User: What are the target and the starting binder?

Expert: The target is a CCA-adding enzyme C-terminal domain-containing protein from the Rhizobium/Agrobacterium group, possibly a single domain of it: MPKDAERLAALAARLRLSKAETRFLDHFARAPKPAESIKDAVFDRDLYRYGTEGIIAVLKLELASARTRAEDDSGAMARTARLSALLKRAEAFVKPQFPLSGADVLAAGVEPGPRVGKVLKTIEDEWVAASFAADRAKLIARIKDLSGT

The starting minibinder has 72 residues: DEEEEEEEEELAGLTAKELSDLVEKAMKYFQKAFELADEAGEDDEEFEEQRDKYKKLVKKAIKLAQIIVKAN

All structures and binding changes described here are computational predictions, not observations.

User: Where does the binder sit?

Expert: Its second and third helices lie against a mostly helical target surface. Target Leu15, Phe24, Leu25, Phe28 and Leu61 offer hydrophobic contact, while Arg7, Arg14, Glu21, Lys60 and Arg67 supply charges. Each substitution is made in the binder's best sequence so far, the parent sequence.

User: What does serine 20 to leucine do, in helix 2?

Expert: Predicted binding is about unchanged. Ser20 hydrogen-bonds to target Thr68, whereas leucine rests against target Ser65. Some hydrophobic contacts elsewhere disappear, so gains and losses may cancel. The parent sequence stays.

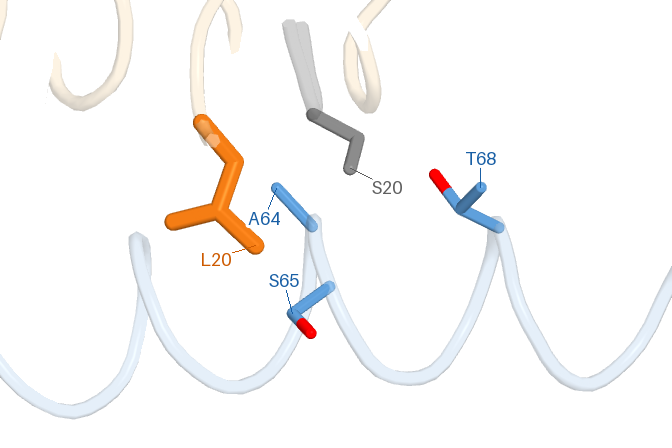
Serine 20 to leucine near target Ala64, Ser65 and Thr68, with the old side chain gray, the new one orange and target residues blue. The close-ups each come from a single predicted structure, whose polar contacts are dashed; a bond that most other predictions lack is treated as absent in the text.

User: And asparagine 72 to leucine, at the C-terminus?

Expert: This is expected to enhance affinity, and it becomes the parent sequence. Asn72 hydrogen-bonds to target Arg67 and the backbone of target Lys60. Leucine gives up those bonds but still lies against Lys60, whose long hydrocarbon stem may suit a nonpolar partner. Elsewhere, binder Ala40 gains a backbone hydrogen bond to target Arg14.

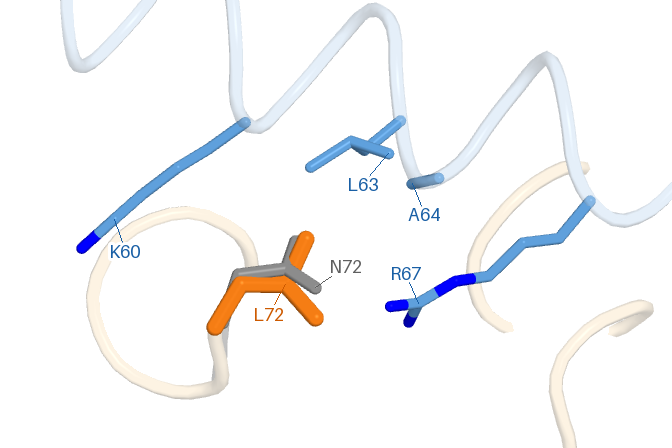
Asparagine 72 to leucine beside target Lys60, Leu63, Ala64 and Arg67.

User: What about glutamate 24 to isoleucine, tyrosine 54 to glutamate and lysine 59 to tryptophan together?

Expert: The design is predicted to bind far worse, with no reliable placement on the target, and is dropped. In the parent sequence, Glu24 has no steady partner, Tyr54 grazes target Leu15, and Lys59 forms a salt bridge with target Glu21. Losing that bridge or putting a charge near a leucine could hurt, but the effects cannot be separated.

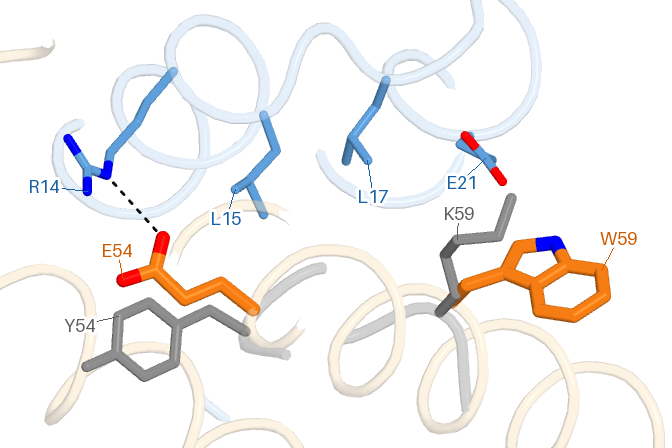
Lysine 59 to tryptophan and tyrosine 54 to glutamate, with target Arg14, Leu15, Leu17 and Glu21.

User: How do aspartate 38 to glutamate and lysine 55 to alanine fare?

Expert: The modelled interaction holds roughly steady, so neither is adopted. Either acid at 38, in helix 2, pairs with target Arg7. In helix 3, alanine retains Lys55's contact with target Leu15 but loses target Leu17 and a hydrogen bond to the target's Arg16 backbone. Binder Lys59 also loses its salt bridge. Opposing effects could be hidden here.

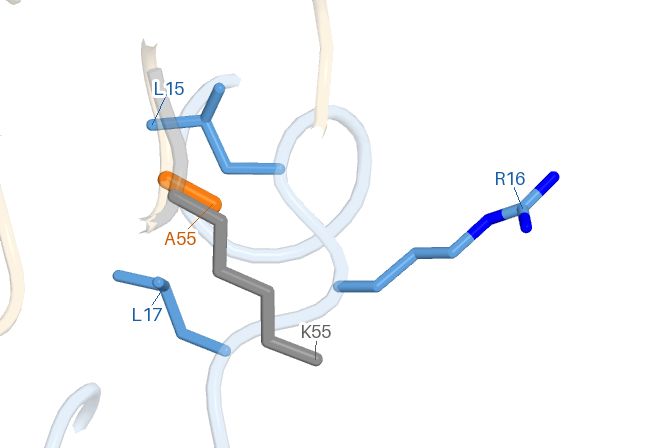
Lysine 55 to alanine next to target Leu15, Arg16 and Leu17.

User: Suppose we combine alanine 16 to threonine, serine 20 to valine, phenylalanine 34 to leucine and valine 69 to isoleucine?

Expert: The combination is predicted to boost binding and is carried forward. Thr16 has no steady contact, but Val20 extends from target Thr68 to Ala64 and Ser65, and Leu34 touches target Arg7 as well as Leu8. In helix 3, the larger Ile69 adds target Phe24 and Leu61 to valine's partners, Ala57 and Lys60. Broader packing plausibly helps, though no single substitution can take the credit.

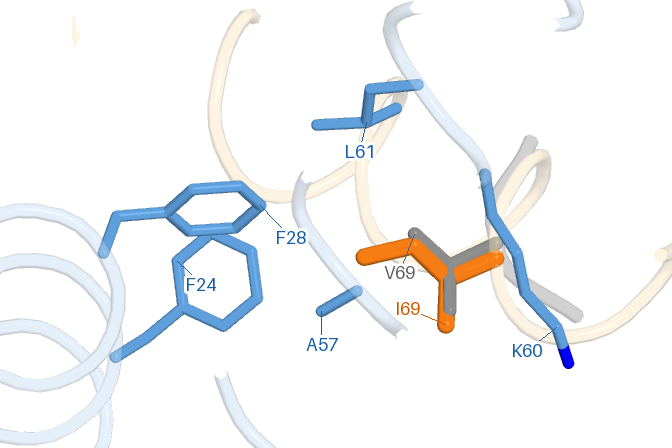
Valine 69 to isoleucine among target Phe24, Phe28, Ala57, Lys60 and Leu61.

User: What happens with aspartate 38 to glutamate alone?

Expert: The modelled interaction gets stronger, and Glu38 joins the parent sequence. The salt bridge to target Arg7 is present before and after, so the contacts do not explain the gain. Glutamate's extra methylene may allow a more comfortable geometry. Its earlier neutral showing involved another parent sequence and the accompanying Ala55.

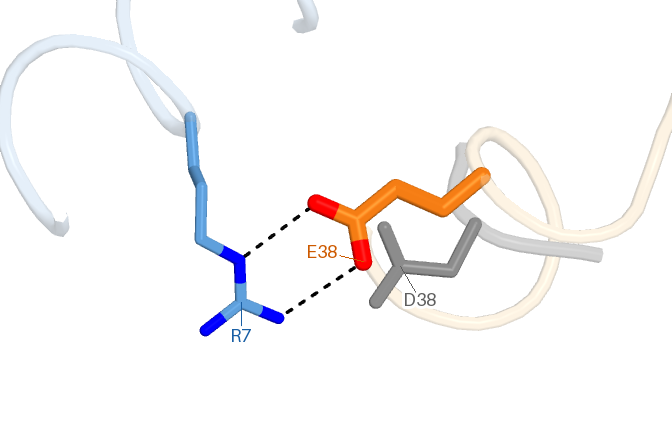
Aspartate 38 to glutamate with target Arg7, the old binder laid onto the new pose.

User: And lysine 17 to leucine, glutamate 24 to serine and glutamine 31 to phenylalanine, all in helix 2?

Expert: Together they are expected to reduce affinity and are set aside. Leu17 touches target Thr68 as lysine does, and Phe31 gains target Met1 and Pro2. However, Glu24 in this parent sequence hydrogen-bonds to target Ser65 and pairs with target Arg69, and the short, neutral serine does neither. That loss may outweigh the added packing.

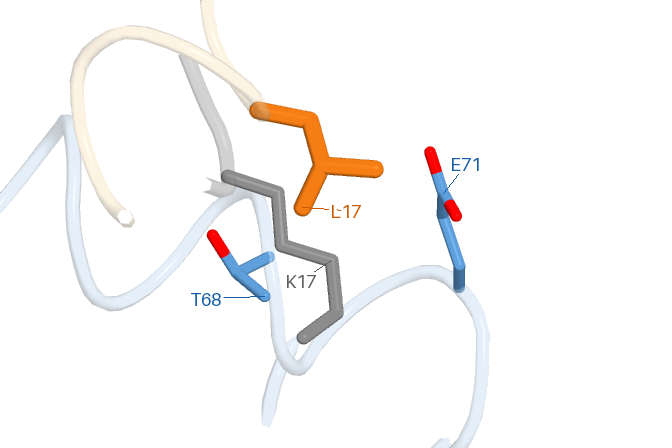
Lysine 17 to leucine near target Thr68 and Glu71.

User: What about threonine 16 to aspartate?

Expert: It is predicted to bind worse, so the parent sequence stands. Thr16, early in helix 2, only brushes target Thr68, and aspartate finds no steady partner. The contacts say little about why this costs anything.

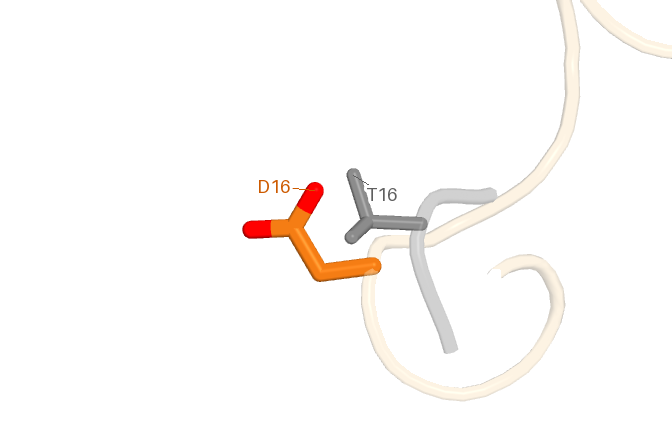
Threonine 16 to aspartate, the old binder laid onto the new pose, with no target residue close enough to draw.

User: And glutamate 10 to glutamine together with threonine 16 to aspartate?

Expert: This pair is predicted to diminish binding too, and is not kept. Position 10, in helix 1, has no lasting target contact with either side chain, and Asp16 again lacks a partner. Removing the charge at 10 does not offset the loss.

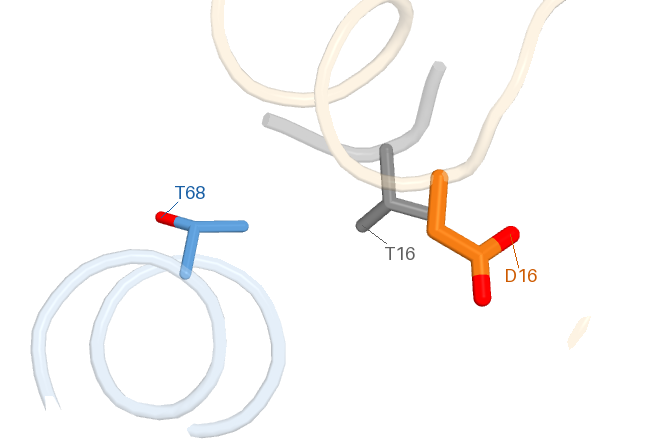
Threonine 16 to aspartate near target Thr68.

User: What does alanine 40 to leucine do?

Expert: The modelled interaction gets weaker, so alanine stays. At the end of helix 2, Ala40 makes a backbone hydrogen bond to target Arg14, which vanishes with leucine. A bulky side chain may disturb the close approach that this bond needs.

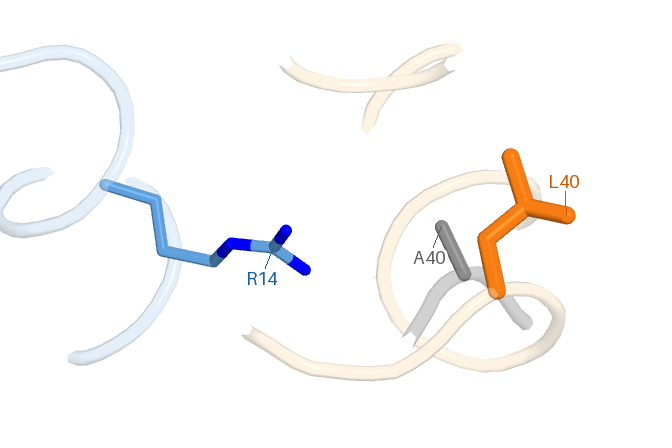
Alanine 40 to leucine beside target Arg14.

User: How about glutamate 24 to asparagine, isoleucine 68 to lysine and isoleucine 69 to leucine?

Expert: These are expected to reduce affinity sharply, leaving no credible bound arrangement, and are discarded. Asn24 cannot replace glutamate's salt bridge to target Arg69. Lys68 puts a charge where isoleucine meets target Leu61, and Leu69 reshapes a side chain fitted against target Phe24, Ala57, Lys60 and Leu61. Any of these could contribute.

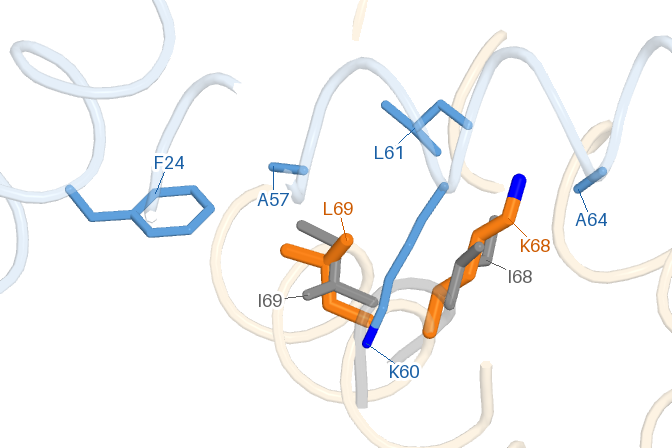
Isoleucine 69 to leucine and isoleucine 68 to lysine, with target Phe24, Ala57, Lys60, Leu61 and Ala64.

User: What comes of alanine 40 to leucine, glutamate 42 to asparagine, valine 58 to glycine and isoleucine 62 to methionine?

Expert: Predicted binding is far worse, with no dependable pose, and the parent sequence remains. Leu40 is already unfavorable alone, while loop residue Glu42 only skims target Arg14. Glycine removes Val58's packing against target Leu15 and Leu17 and may destabilize helix 3. Met62 alters a side chain lying against target Glu21, Phe24 and Leu25. Their individual shares are unknown.

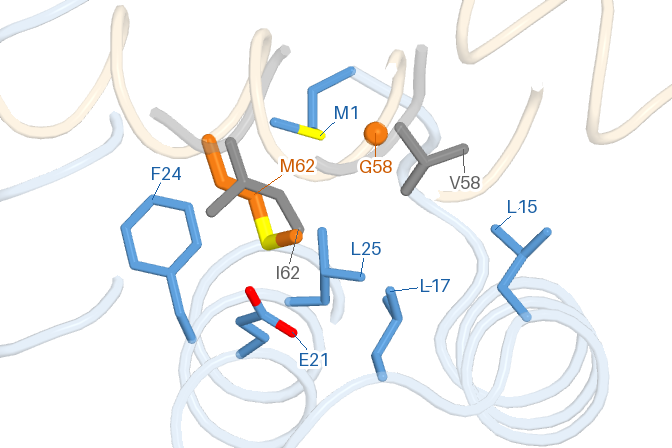
Isoleucine 62 to methionine and valine 58 to glycine, with target Met1, Leu15, Leu17, Glu21, Phe24 and Leu25.

User: And threonine 16 to aspartate with phenylalanine 30 to isoleucine and alanine 65 to leucine?

Expert: This design is predicted to bind better and becomes the parent sequence. Ile30 touches target Met1 in place of phenylalanine's Leu8, Leu11 and Leu25. Leu65 keeps target Phe24 but loses Leu61, while binder Val23 gains target Leu61 and binder Met27 gains target Phe28. Asp16 lightly touches target Ala64, Arg67 and Thr68.

The binder seems to settle differently. Since Asp16 is unfavorable alone, the benefit probably comes from the other substitutions or from the combination.

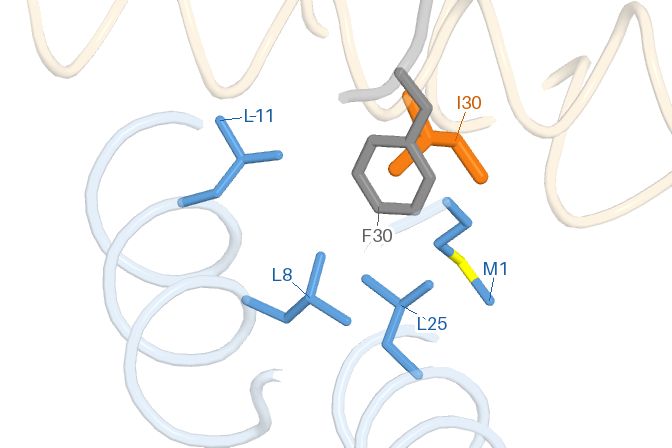
Phenylalanine 30 to isoleucine among target Met1, Leu8, Leu11 and Leu25.

User: What about isoleucine 62 to methionine by itself?

Expert: It is predicted to diminish binding, so isoleucine is retained. Methionine meets the same target residues, Glu21, Phe24 and Leu25, but binder Val58 loses target Leu17 and binder Ile69 loses target Phe24. The stiffer, branched isoleucine may seat helix 3 better.

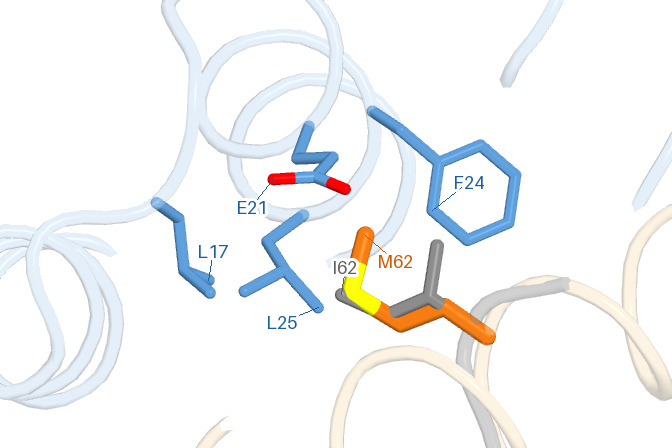
Isoleucine 62 to methionine against target Leu17, Glu21, Phe24 and Leu25.

User: How do valine 20 to leucine and methionine 27 to phenylalanine do?

Expert: The pair is expected to enhance affinity and enters the parent sequence. Leu20 reaches target Ser65 as well as Ala64. Phe27 keeps methionine's packing with target Met1 and Phe28, though a backbone hydrogen bond to Met1 goes. An aromatic ring may fit well beside target Phe28. Leu20 makes no clear difference in the starting design, and neither substitution is isolated here.

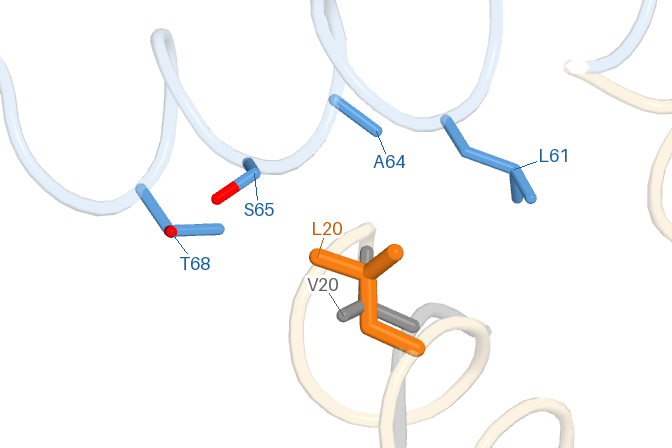
Valine 20 to leucine near target Leu61, Ala64, Ser65 and Thr68.

User: And valine 23 to glutamate, glutamate 38 to arginine and leucine 72 to methionine?

Expert: The modelled interaction gets weaker, and these are not adopted. Glu23 sets a charge against target Leu61, Arg38 replaces the salt bridge to target Arg7 with like charges, and Met72 loses leucine's contacts with target Lys60 and Ala64. Each is a plausible cause.

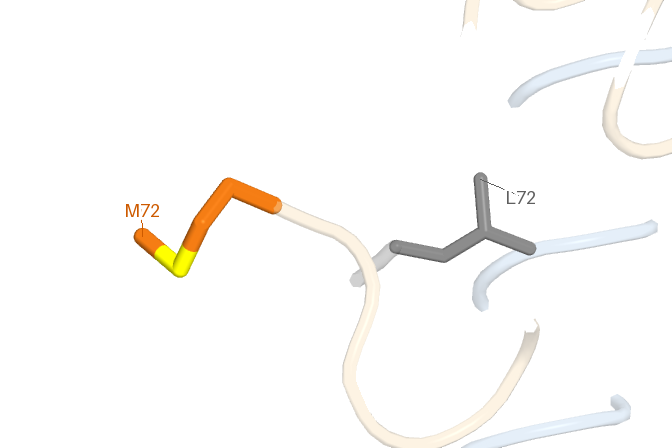
Leucine 72 to methionine, the old binder laid onto the new pose, with no target residue close enough to draw.

User: Which design is best overall?

Expert: The one that adds Leu20 and Phe27 is predicted to bind far better than the start, with a confidently modelled interface: DEEEEEEEEELAGLTDKELLDLVEKAFKYIQKALELAEEAGEDDEEFEEQRDKYKKLVKKAIKLLQIIIKAL

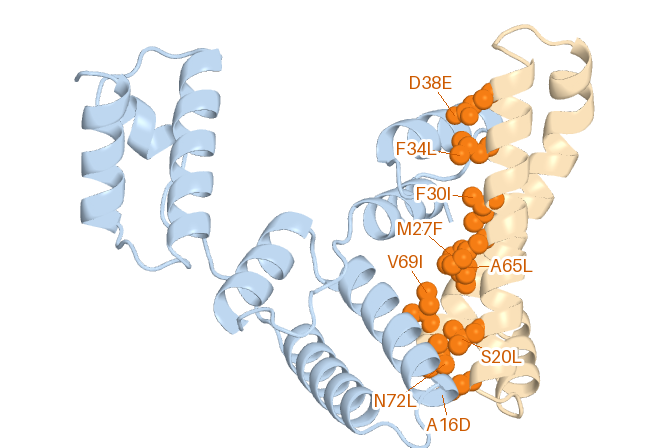
The final complex, with the target pale blue, the binder pale orange and side chains that differ from the start as orange spheres.

User: What does this target want from a binder?

Expert: The predictions favor hydrophobic side chains along both contacting helices. In helix 3, binder Val58 covers target Leu15 and Leu17, and Ile62, Leu65 and Ile69 gather around target Phe24, with terminal Leu72 against target Lys60. In helix 2, binder Leu20, Val23, Phe27, Ile30 and Leu34 span the target from Ala64 and Leu61 to Phe28 and its N-terminus. Many of these are supported only in combination.

Around that packing, the models favor complementary charges: binder Glu38 with target Arg7, Glu48 with target Arg14, and Lys59 with target Glu21. Binder Asp16 pairs with target Arg67 in the final design, but its value depends on context.

The predictions argue against leucine at binder position 40 and methionine at 62. With less certainty, they also disfavor a positive charge at 38, charges at 23 or 68, and glycine at 58.